Substitutions in an antibody Fv directed at an archaeal PilT protein

The binder, an antibody Fv, covered a mostly helical surface of an archaeal PilT protein, where hydrophobic side chains lay among glutamates and lysines, bordered by short loops. All structures and binding effects described here were model predictions, and experiments might show something different.

Target sequence: MKFIDTVTLFAGFFVDEKHHVKAKEVVAAIAEGKVRDAVYSDYVLDELLTLARAKKGAAVSNEILEEIANSEIKMEKVEQRHLSLAMELFKSYEKLSFTDCTTVALMLDLGIKEIYSFDKGFDSVAKIVRLEEL

Starting design: VH: EVQLVESGGGLVQPGGSLRLSCAASGFVLKDITMHWVRQAPGKGLEWVAYIEVYKGSISYADSVKGRFTISADTSKNTAYLQMNSLRAEDTAVYYCARESFIFDYAIKYWGQGTLVTVSS VL: DIQMTQSPSSLSASVGDRVTITCRASQSLYYIIAWYQQKPGKAPKLLIYSAKILASGVPSRFSGSRSGTDFTLTISSLQPEDFATYYCQQGDDNTTTFGQGTKVEIK

Predicted structure:
């Protein structure tokens, strides 16, 4: 089971993103089920769709919602126990966003060790291995 | 709103050439894969070519290899099909079409089509 | 060499009928399967992708399924607007191919 973060999902959709080519390969493989047991969170979905709406408008962001919702990627819910840990992590890891901290909390709770991400801030988290490609 | 508008169809003699254009709006051409699909009068759909604009990867149906060239001009948000050495069997309505963002080969948006007639 | 067989080539049905259209692949290595509806003089419309996912705005009477190399489009209760030609689509690493089409006609 592998986690996928907001930046990787977003970069998979848009060419003007720094890591688009690698991100698209990851996102397409996961969405089609070639890479099984990939997960994201409701906080990641919020961040992704809000950013897509702001940058690309309603039509494109609605299309992205439909494609993510219909993909093989499973959504995990951020619960109170994850938020509690995320608040502590946020104070400790200055390079991680709050959504990233909820991701770390979920990964630790679910025993997920690997994340698709281009954010090197995850390298500071000892129990997590960051992947940039399949 | 996503829109695709084909142009450049018409009557041409066998051995001639045409260039079809597909003007895209409502999305950025670089982000996606574009297809050309044709339909001969009274016949079924025939895939012609695709271009993965972000990679520059291109593929053609065997029936058109060596004669047709697909391309894109991202500054104009426009895809093209250059058709050379045209034959009577190339007579068809030509659709440009846009793939899903993440589901390969799922063609979500289609233009209205442009008719190419290859006849003496 | 990917070969697809779509069947039947045509069928006649009445409003309310259950309609089943089959697409058979020659190999189990086919990736995405999509289904399209086309009315005369119109561009095709995506109905189903990834074998079973309904495209946006497609009525729930349409469904898709897969059993091995057999792919099925089902219309559970045919409506007047469903009289059209239907195409399946498959792809491999480099190419995609449409089935020959199935014309659904009013009986």
């Amino acid at each position: 089971m592998k986690f996928i973060d907001t930046v990787t999902l977003f970069a998979g959709f848009f060419v003007d993103e720094k890591h688009h080519v690698k991100a698209k390969e990851v996102v397409a493989a996961i969405a089609e089920g070639k890479v099984r047991d990939a997960v994201y969170s409701d906080y990641v979905l919020d961040e992704l769709l809000t950013l897509a709406r702001a940058k690309k408008g309603a039509a494109v962001s609605n299309e992205i919602l439909e494609e993510i919702a219909n993909s093989e990627i499973k959504m995990e819910k951020v619960e109170q126990r994850h938020l509690s840990l995320a608040m502590e992590l946020f104070k400790s890891y200055e390079k991680l966003s709050f959504t990233d901290c909820t991701t770390v909390a979920l990964m630790l709770d679910l025993g997920i060790k690997e994340i698709y991400s281009f954010d090197k801030g995850f390298d500071s988290v000892a129990k997590i291995v960051r992947l940039e490609e399949l | 709103e996503v829109q695709l508008v084909e142009s450049g169809g018409g009557l041409v003699q066998p051995g001639g050439s045409l260039r079809l254009s597909c003007a895209a709006s409502g999305f950025v051409l670089k982000d996606i894969t574009m297809h050309w699909v044709r339909q001969a009068p009274g016949k079924g759909l025939e895939w012609v070519a695709y271009i993965e604009v972000y990679k520059g990867s291109i593929s053609y149906a065997d029936s058109v290899k060596g004669r047709f060239t697909i391309s894109a001009d991202t500054s104009k948000n426009t895809a093209y099909l250059q058709m050379n050495s045209l034959r009577a069997e190339d007579t068809a309505v030509y659709y440009c079409a846009r793939e899903s963002f993440i589901f390969d080969y799922a063609i979500k948006y289609w233009g209205q089509g442009t008719l190419v007639t290859v006849s003496s | 060499d990917i070969q697809m067989t779509q069947s039947p080539s045509s069928l006649s049905a009445s409003v309310g009928d259950r309609v089943t259209i089959t697409c058979r692949a020659s190999q189990s290595l086919y990736y995405i399967i999509a289904w399209y509806q086309q009315k005369p003089g119109k561009a095709p419309k995506l109905l189903i992708y990834s074998a079973k996912i309904l495209a946006s705005g497609v009525p729930s009477r349409f469904s898709g399924s897969r059993s091995g190399t057999d792919f099925t489009l089902t219309i559970s209760s045919l409506q007047p607007e469903d009289f059209a030609t239907y195409y399946c689509q498959q792809g491999d690493d480099n190419t995609t191919t449409f089935g020959q089409g199935t014309k659904v006609e009013i009986k």

Binder residues carry the prefix H: (heavy chain) or L: (light chain), and target residues have none. Numbering is sequential along each chain. Each variant was compared with its parent, the best design up to that point.

(1) F to L at position H:101, together with Y to I at position L:31, was predicted to diminish binding. In the parent, H:F101 of CDR-H3 lay against F13, V60, E63 and E67, and L:Y31 of CDR-L1 against K34. The variant could not be placed reliably on the target. Losing either aromatic ring may have been responsible.

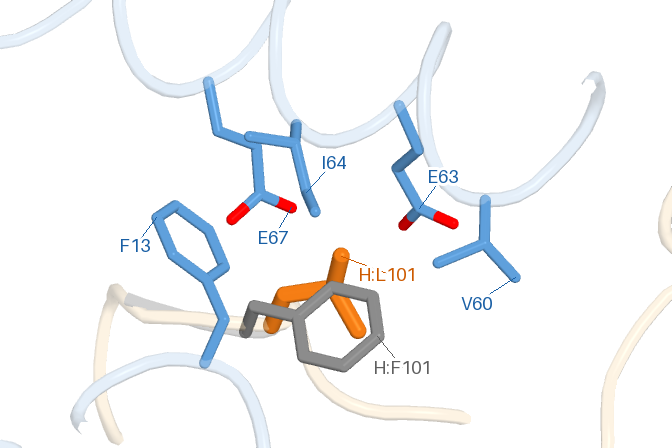
F to L at position H:101 near F13, V60, E63 and E67, with the old side chain gray, the new one orange and target residues blue. Dashes in these pictures mark polar contacts in a single prediction; some don't hold up in repeat predictions, and the text doesn't count them.

(2) A single substitution in CDR-H1, D to N at position H:31, diminished predicted binding. The aspartate had rested on F14 and hydrogen-bonded to the V15 backbone. No dependable complex emerged with asparagine, which is similar in size but neutral, suggesting that the carboxylate mattered.

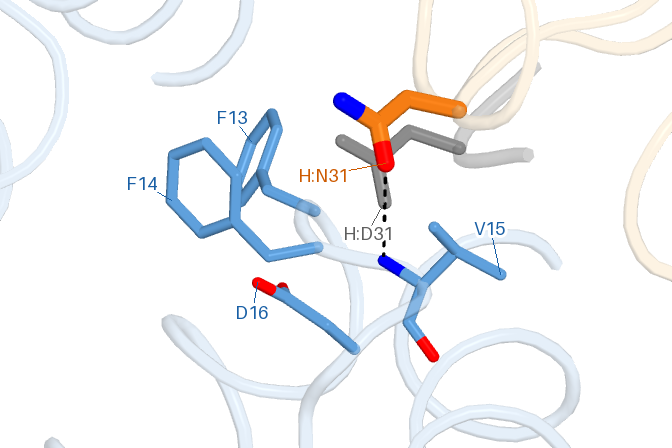
D to N at position H:31, beside F13, F14, V15 and D16.

(3) Combining D to Y at position H:31 with Y to H at position H:54 was predicted to diminish binding. H:Y54, in CDR-H2, had contacted V15 and H20. The variant's placement was uncertain, though a bulky ring plausibly fitted poorly where aspartate had met the target backbone.

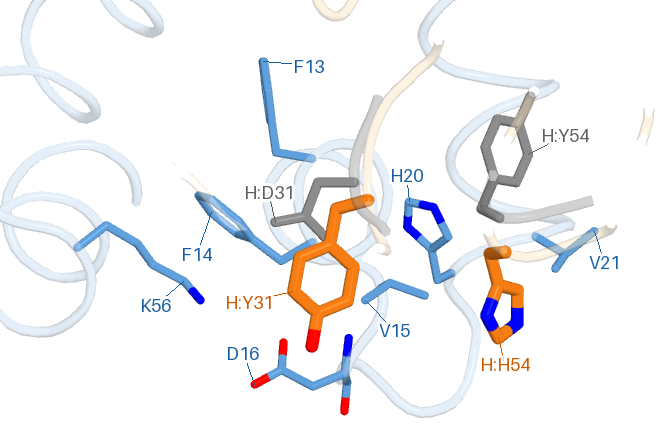
D to Y at position H:31 and Y to H at position H:54, laid onto the parent's pose near F14, V15 and H20.

(4) With Y to F at position H:54 and F to Y at position H:103, predicted binding diminished. One substitution removed a hydroxyl beside V15 and H20, and the other added one in CDR-H3 beside A31, E67 and S71. Without a trustworthy structure, contacts could not explain the result.

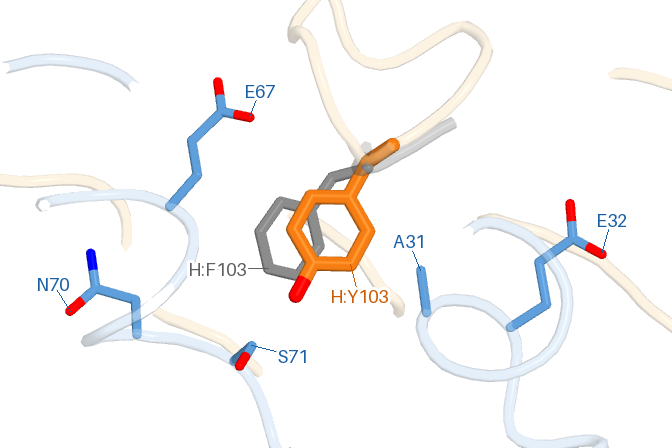
F to Y at position H:103, near A31, E67 and S71.

(5) F to Y at position H:101 was predicted to boost binding, and the variant became the parent. Tyrosine retained the packing against F13, E63 and E67 and the backbone hydrogen bonds to K24 and E67, but no longer reached V60. A hydroxyl may suit this partly charged site, although no new bond accounted for the gain.

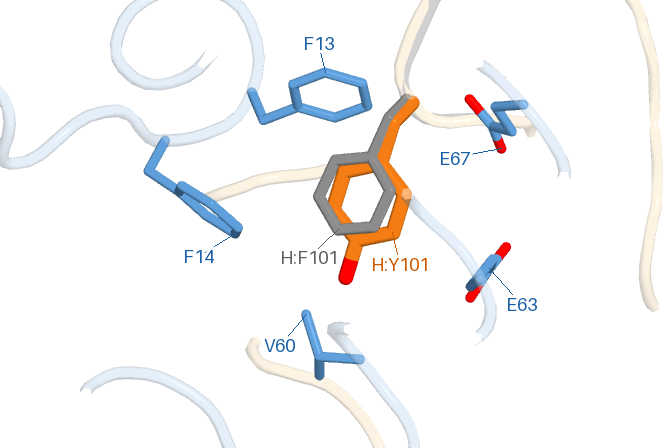
F to Y at position H:101, among F13, V60, E63 and E67.

(6) Changing K to Y at position H:108 diminished modelled binding. This CDR-H3 lysine had formed salt bridges with E63, E66 and E67, an acidic cluster on one helix. The variant had no well-defined binding mode, probably because a neutral ring could not replace that charge pairing.

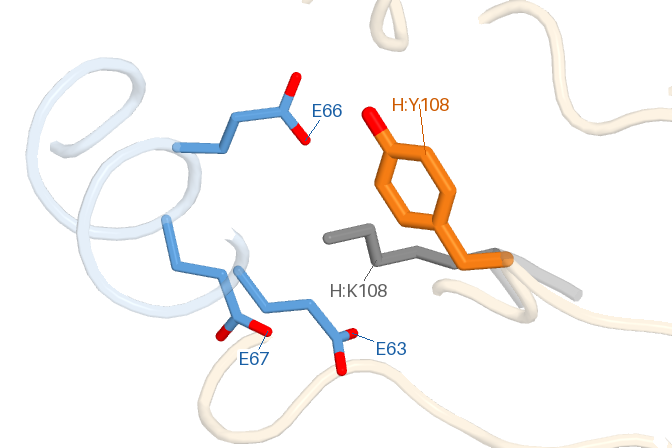
K to Y at position H:108, facing E63, E66 and E67.

(7) I to V at position H:32 and I to L at position H:102 together boosted predicted binding, and both were carried forward. Neither residue at H:32 made steady contact with the target. H:L102 kept the hydrophobic contacts with F13, V27 and A31 and the backbone hydrogen bond to E67, while ceasing to pack against that glutamate. Elsewhere, L:S56 gained a backbone hydrogen bond to E66. Leucine's different branching may have fitted the patch better, but neither substitution was tested alone.

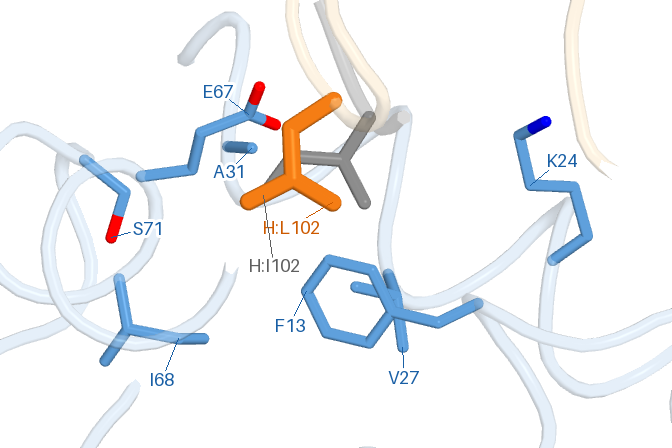
I to L at position H:102, near F13, V27, A31 and E67.

(8) The pairing of K to I at position H:30 with Y to M at position H:54 was predicted to diminish binding. H:K30, in CDR-H1, had touched V15 and formed a salt bridge with D16, and isoleucine did neither. Methionine kept V15 but lost H20. The hydrogen bonds from H:D31 to V15 and from H:D104 to E32 also disappeared, suggesting a wider loosening of the interface.

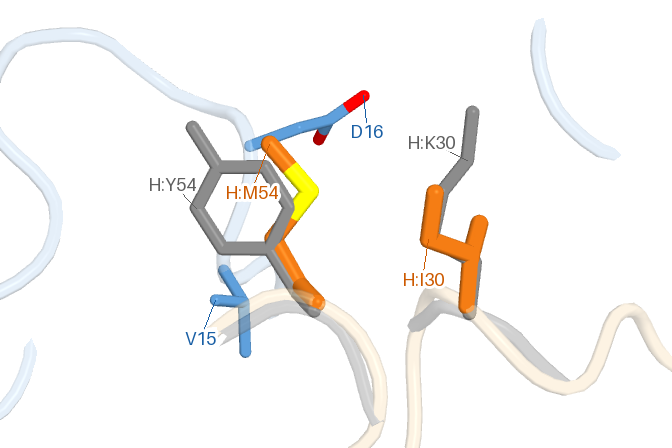
K to I at position H:30 and Y to M at position H:54 near V15 and D16, with the parent laid onto the new pose.

(9) K to S at position H:30 with Y to H at position H:54 left predicted binding about the same, and the parent was retained. Serine only grazed V15 and lost the D16 salt bridge, while histidine lay against V15 and D16. H:D31 exchanged its F14 and V15 contacts for a salt bridge with K56. Gains and losses apparently balanced.

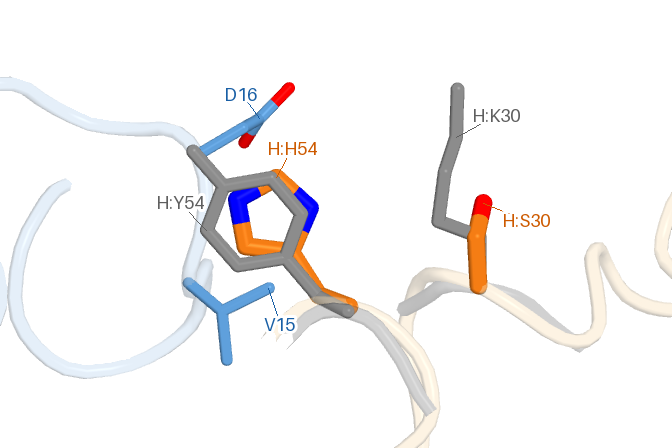
K to S at position H:30 and Y to H at position H:54 near V15 and D16, with the parent laid onto the new pose.

(10) D to L at position H:31, combined with D to R at position H:104, was predicted to diminish binding. Leucine contacted F13 and K24 in place of F14 and V15. In CDR-H3, arginine removed an acidic group from beside E32, but it lost the backbone hydrogen bond to that residue and scarcely reached it. Disruption at the V15 loop may have outweighed any relief of charge repulsion.

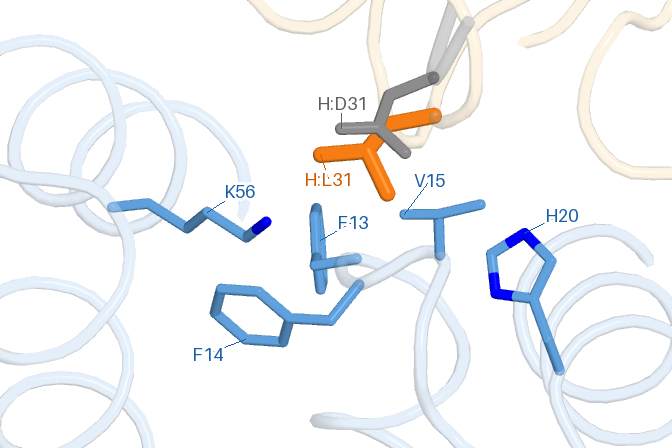
D to L at position H:31, near F13, F14, V15 and H20.

(11) A variant carrying F to Y at position H:103 and I to N at position L:32 was predicted to boost binding and became the parent. The H:103 ring kept S71 and traded E67 for A31, while L:32, in CDR-L1, only brushed E32 before and after. H:D31 gained a salt bridge with K56 and H:Y101 reached F14 and V60, although hydrogen bonds to E32 and E66 were lost. The benefit may have come from this resettling. It could not be assigned to H:Y103, which had also been present in variant 4.

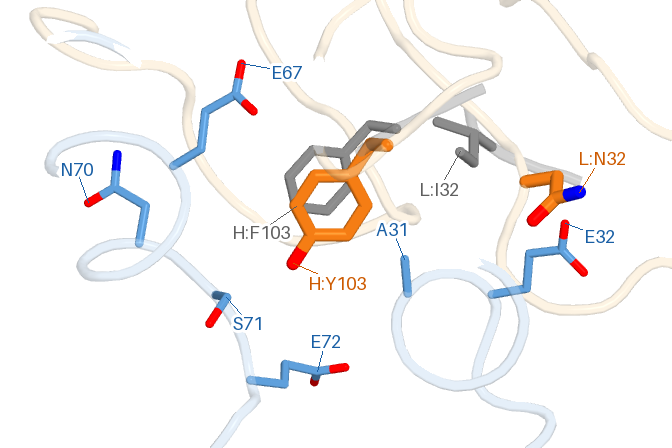
F to Y at position H:103 and I to N at position L:32, near A31, E32, E67 and S71.

(12) Y to H at position H:54 plus D to R at position H:104 boosted predicted binding, and both substitutions were kept. H:D104 had paired with K24 but sat close to the like-charged E32. Arginine instead lay along A28 and formed a salt bridge with E32, despite the nearby positive charge of K34. H:H54 retained V15 but not H20, and L:S50 gained a hydrogen bond to the A31 backbone. The charge reversal was a plausible contributor, though variant 10, where this bridge had not formed, suggested that its value depended on context.

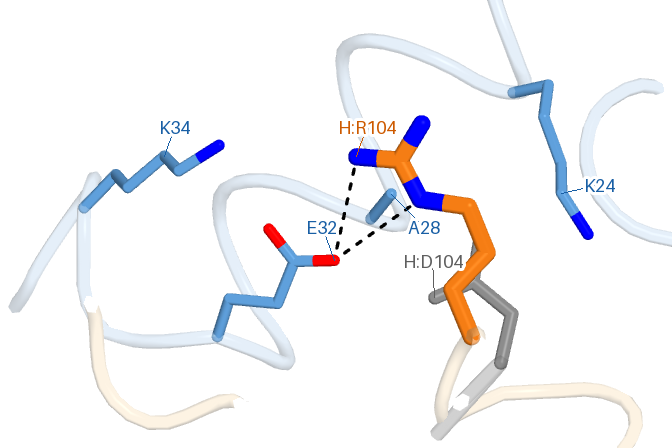
D to R at position H:104, among K24, A28, E32 and K34.

(13) On its own, D to L at position H:31 was predicted to diminish binding greatly. Leucine lay against F14 and K56 but could supply neither the hydrogen bond to the V15 backbone nor the salt bridge with K56. The neighbouring bridge from H:K30 to D16 was also lost. Hydrophobic contact appeared to be a poor replacement for these polar bonds.

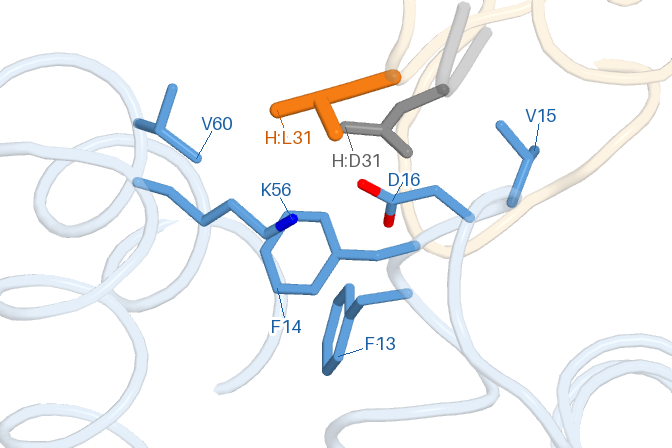
D to L at position H:31, near F14, V15, D16 and K56.

(14) When D to L at position H:31 was joined by Y to N at position L:31, predicted binding diminished sharply. Leucine touched F14, D16 and K56 without polar bonds, and H:K30 lost both V15 and D16. L:N31 preserved the main-chain hydrogen bond with E32 but lacked the ring's packing against E32 and G33. Given variant 13, the leucine alone could have explained the decline.

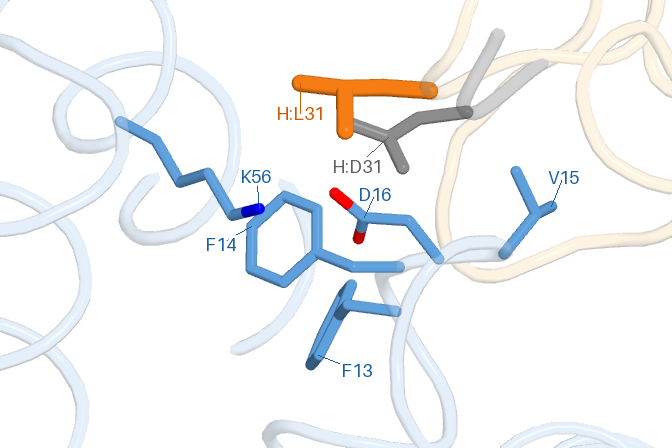
D to L at position H:31, beside F13, F14, V15, D16 and K56.

(15) D to L at position H:31 with K to D at position H:55 was predicted to diminish binding by a wide margin. H:55, in CDR-H2, had no stable target contact with either charge. Leucine made only glancing contact with V15, D16 and K56, and the salt bridges from H:K30 to D16 and from H:R104 to E32 disappeared. Loss of H:D31 was again the likeliest cause.

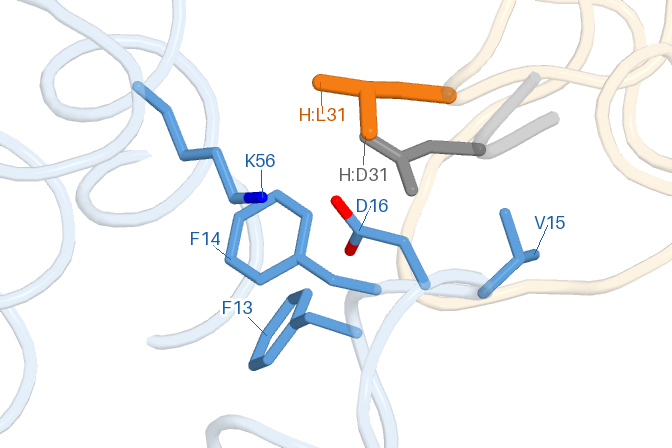
D to L at position H:31, shown with F14, V15, D16 and K56.

Variant 12 was the best design overall, with predicted binding far above that of the start. It carried the new residues H:V32, H:H54, H:Y101, H:L102, H:Y103, H:R104 and L:N32, and its interface was modelled with confidence.

Final design: VH: EVQLVESGGGLVQPGGSLRLSCAASGFVLKDVTMHWVRQAPGKGLEWVAYIEVHKGSISYADSVKGRFTISADTSKNTAYLQMNSLRAEDTAVYYCARESYLYRYAIKYWGQGTLVTVSS VL: DIQMTQSPSSLSASVGDRVTITCRASQSLYYNIAWYQQKPGKAPKLLIYSAKILASGVPSRFSGSRSGTDFTLTISSLQPEDFATYYCQQGDDNTTTFGQGTKVEIK

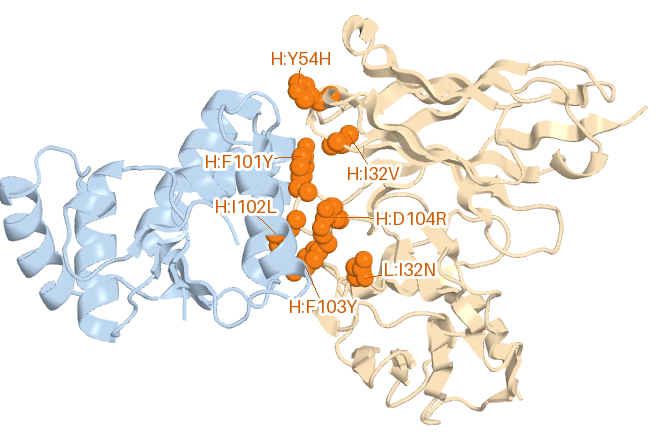
The final complex, with the target pale blue, the binder pale orange and side chains that differ from the start as orange spheres.

The predictions favored a binder whose CDR-H3 covered the hydrophobic patch around F13, A31 and V60 and met the surrounding glutamates with positive charge. Tyrosine was preferred to phenylalanine at H:101, the only gain traced to a single substitution. Leucine at H:102, tyrosine at H:103 and arginine at H:104, opposite E32, each entered as part of a favorable pair. H:R98 and H:K108 paired with the acidic helix bearing E63, E66 and E67, and the light chain added contacts around E32, K34 and E72.

At the F14 to D16 loop, the predictions favored aspartate at H:31, bonded to the V15 backbone and K56, whereas H:30 and H:54 tolerated some polar replacements. They argued against replacing H:D31 with a neutral or hydrophobic residue, exchanging H:K108 for a neutral ring, or placing aliphatic side chains at H:30 and H:54 together.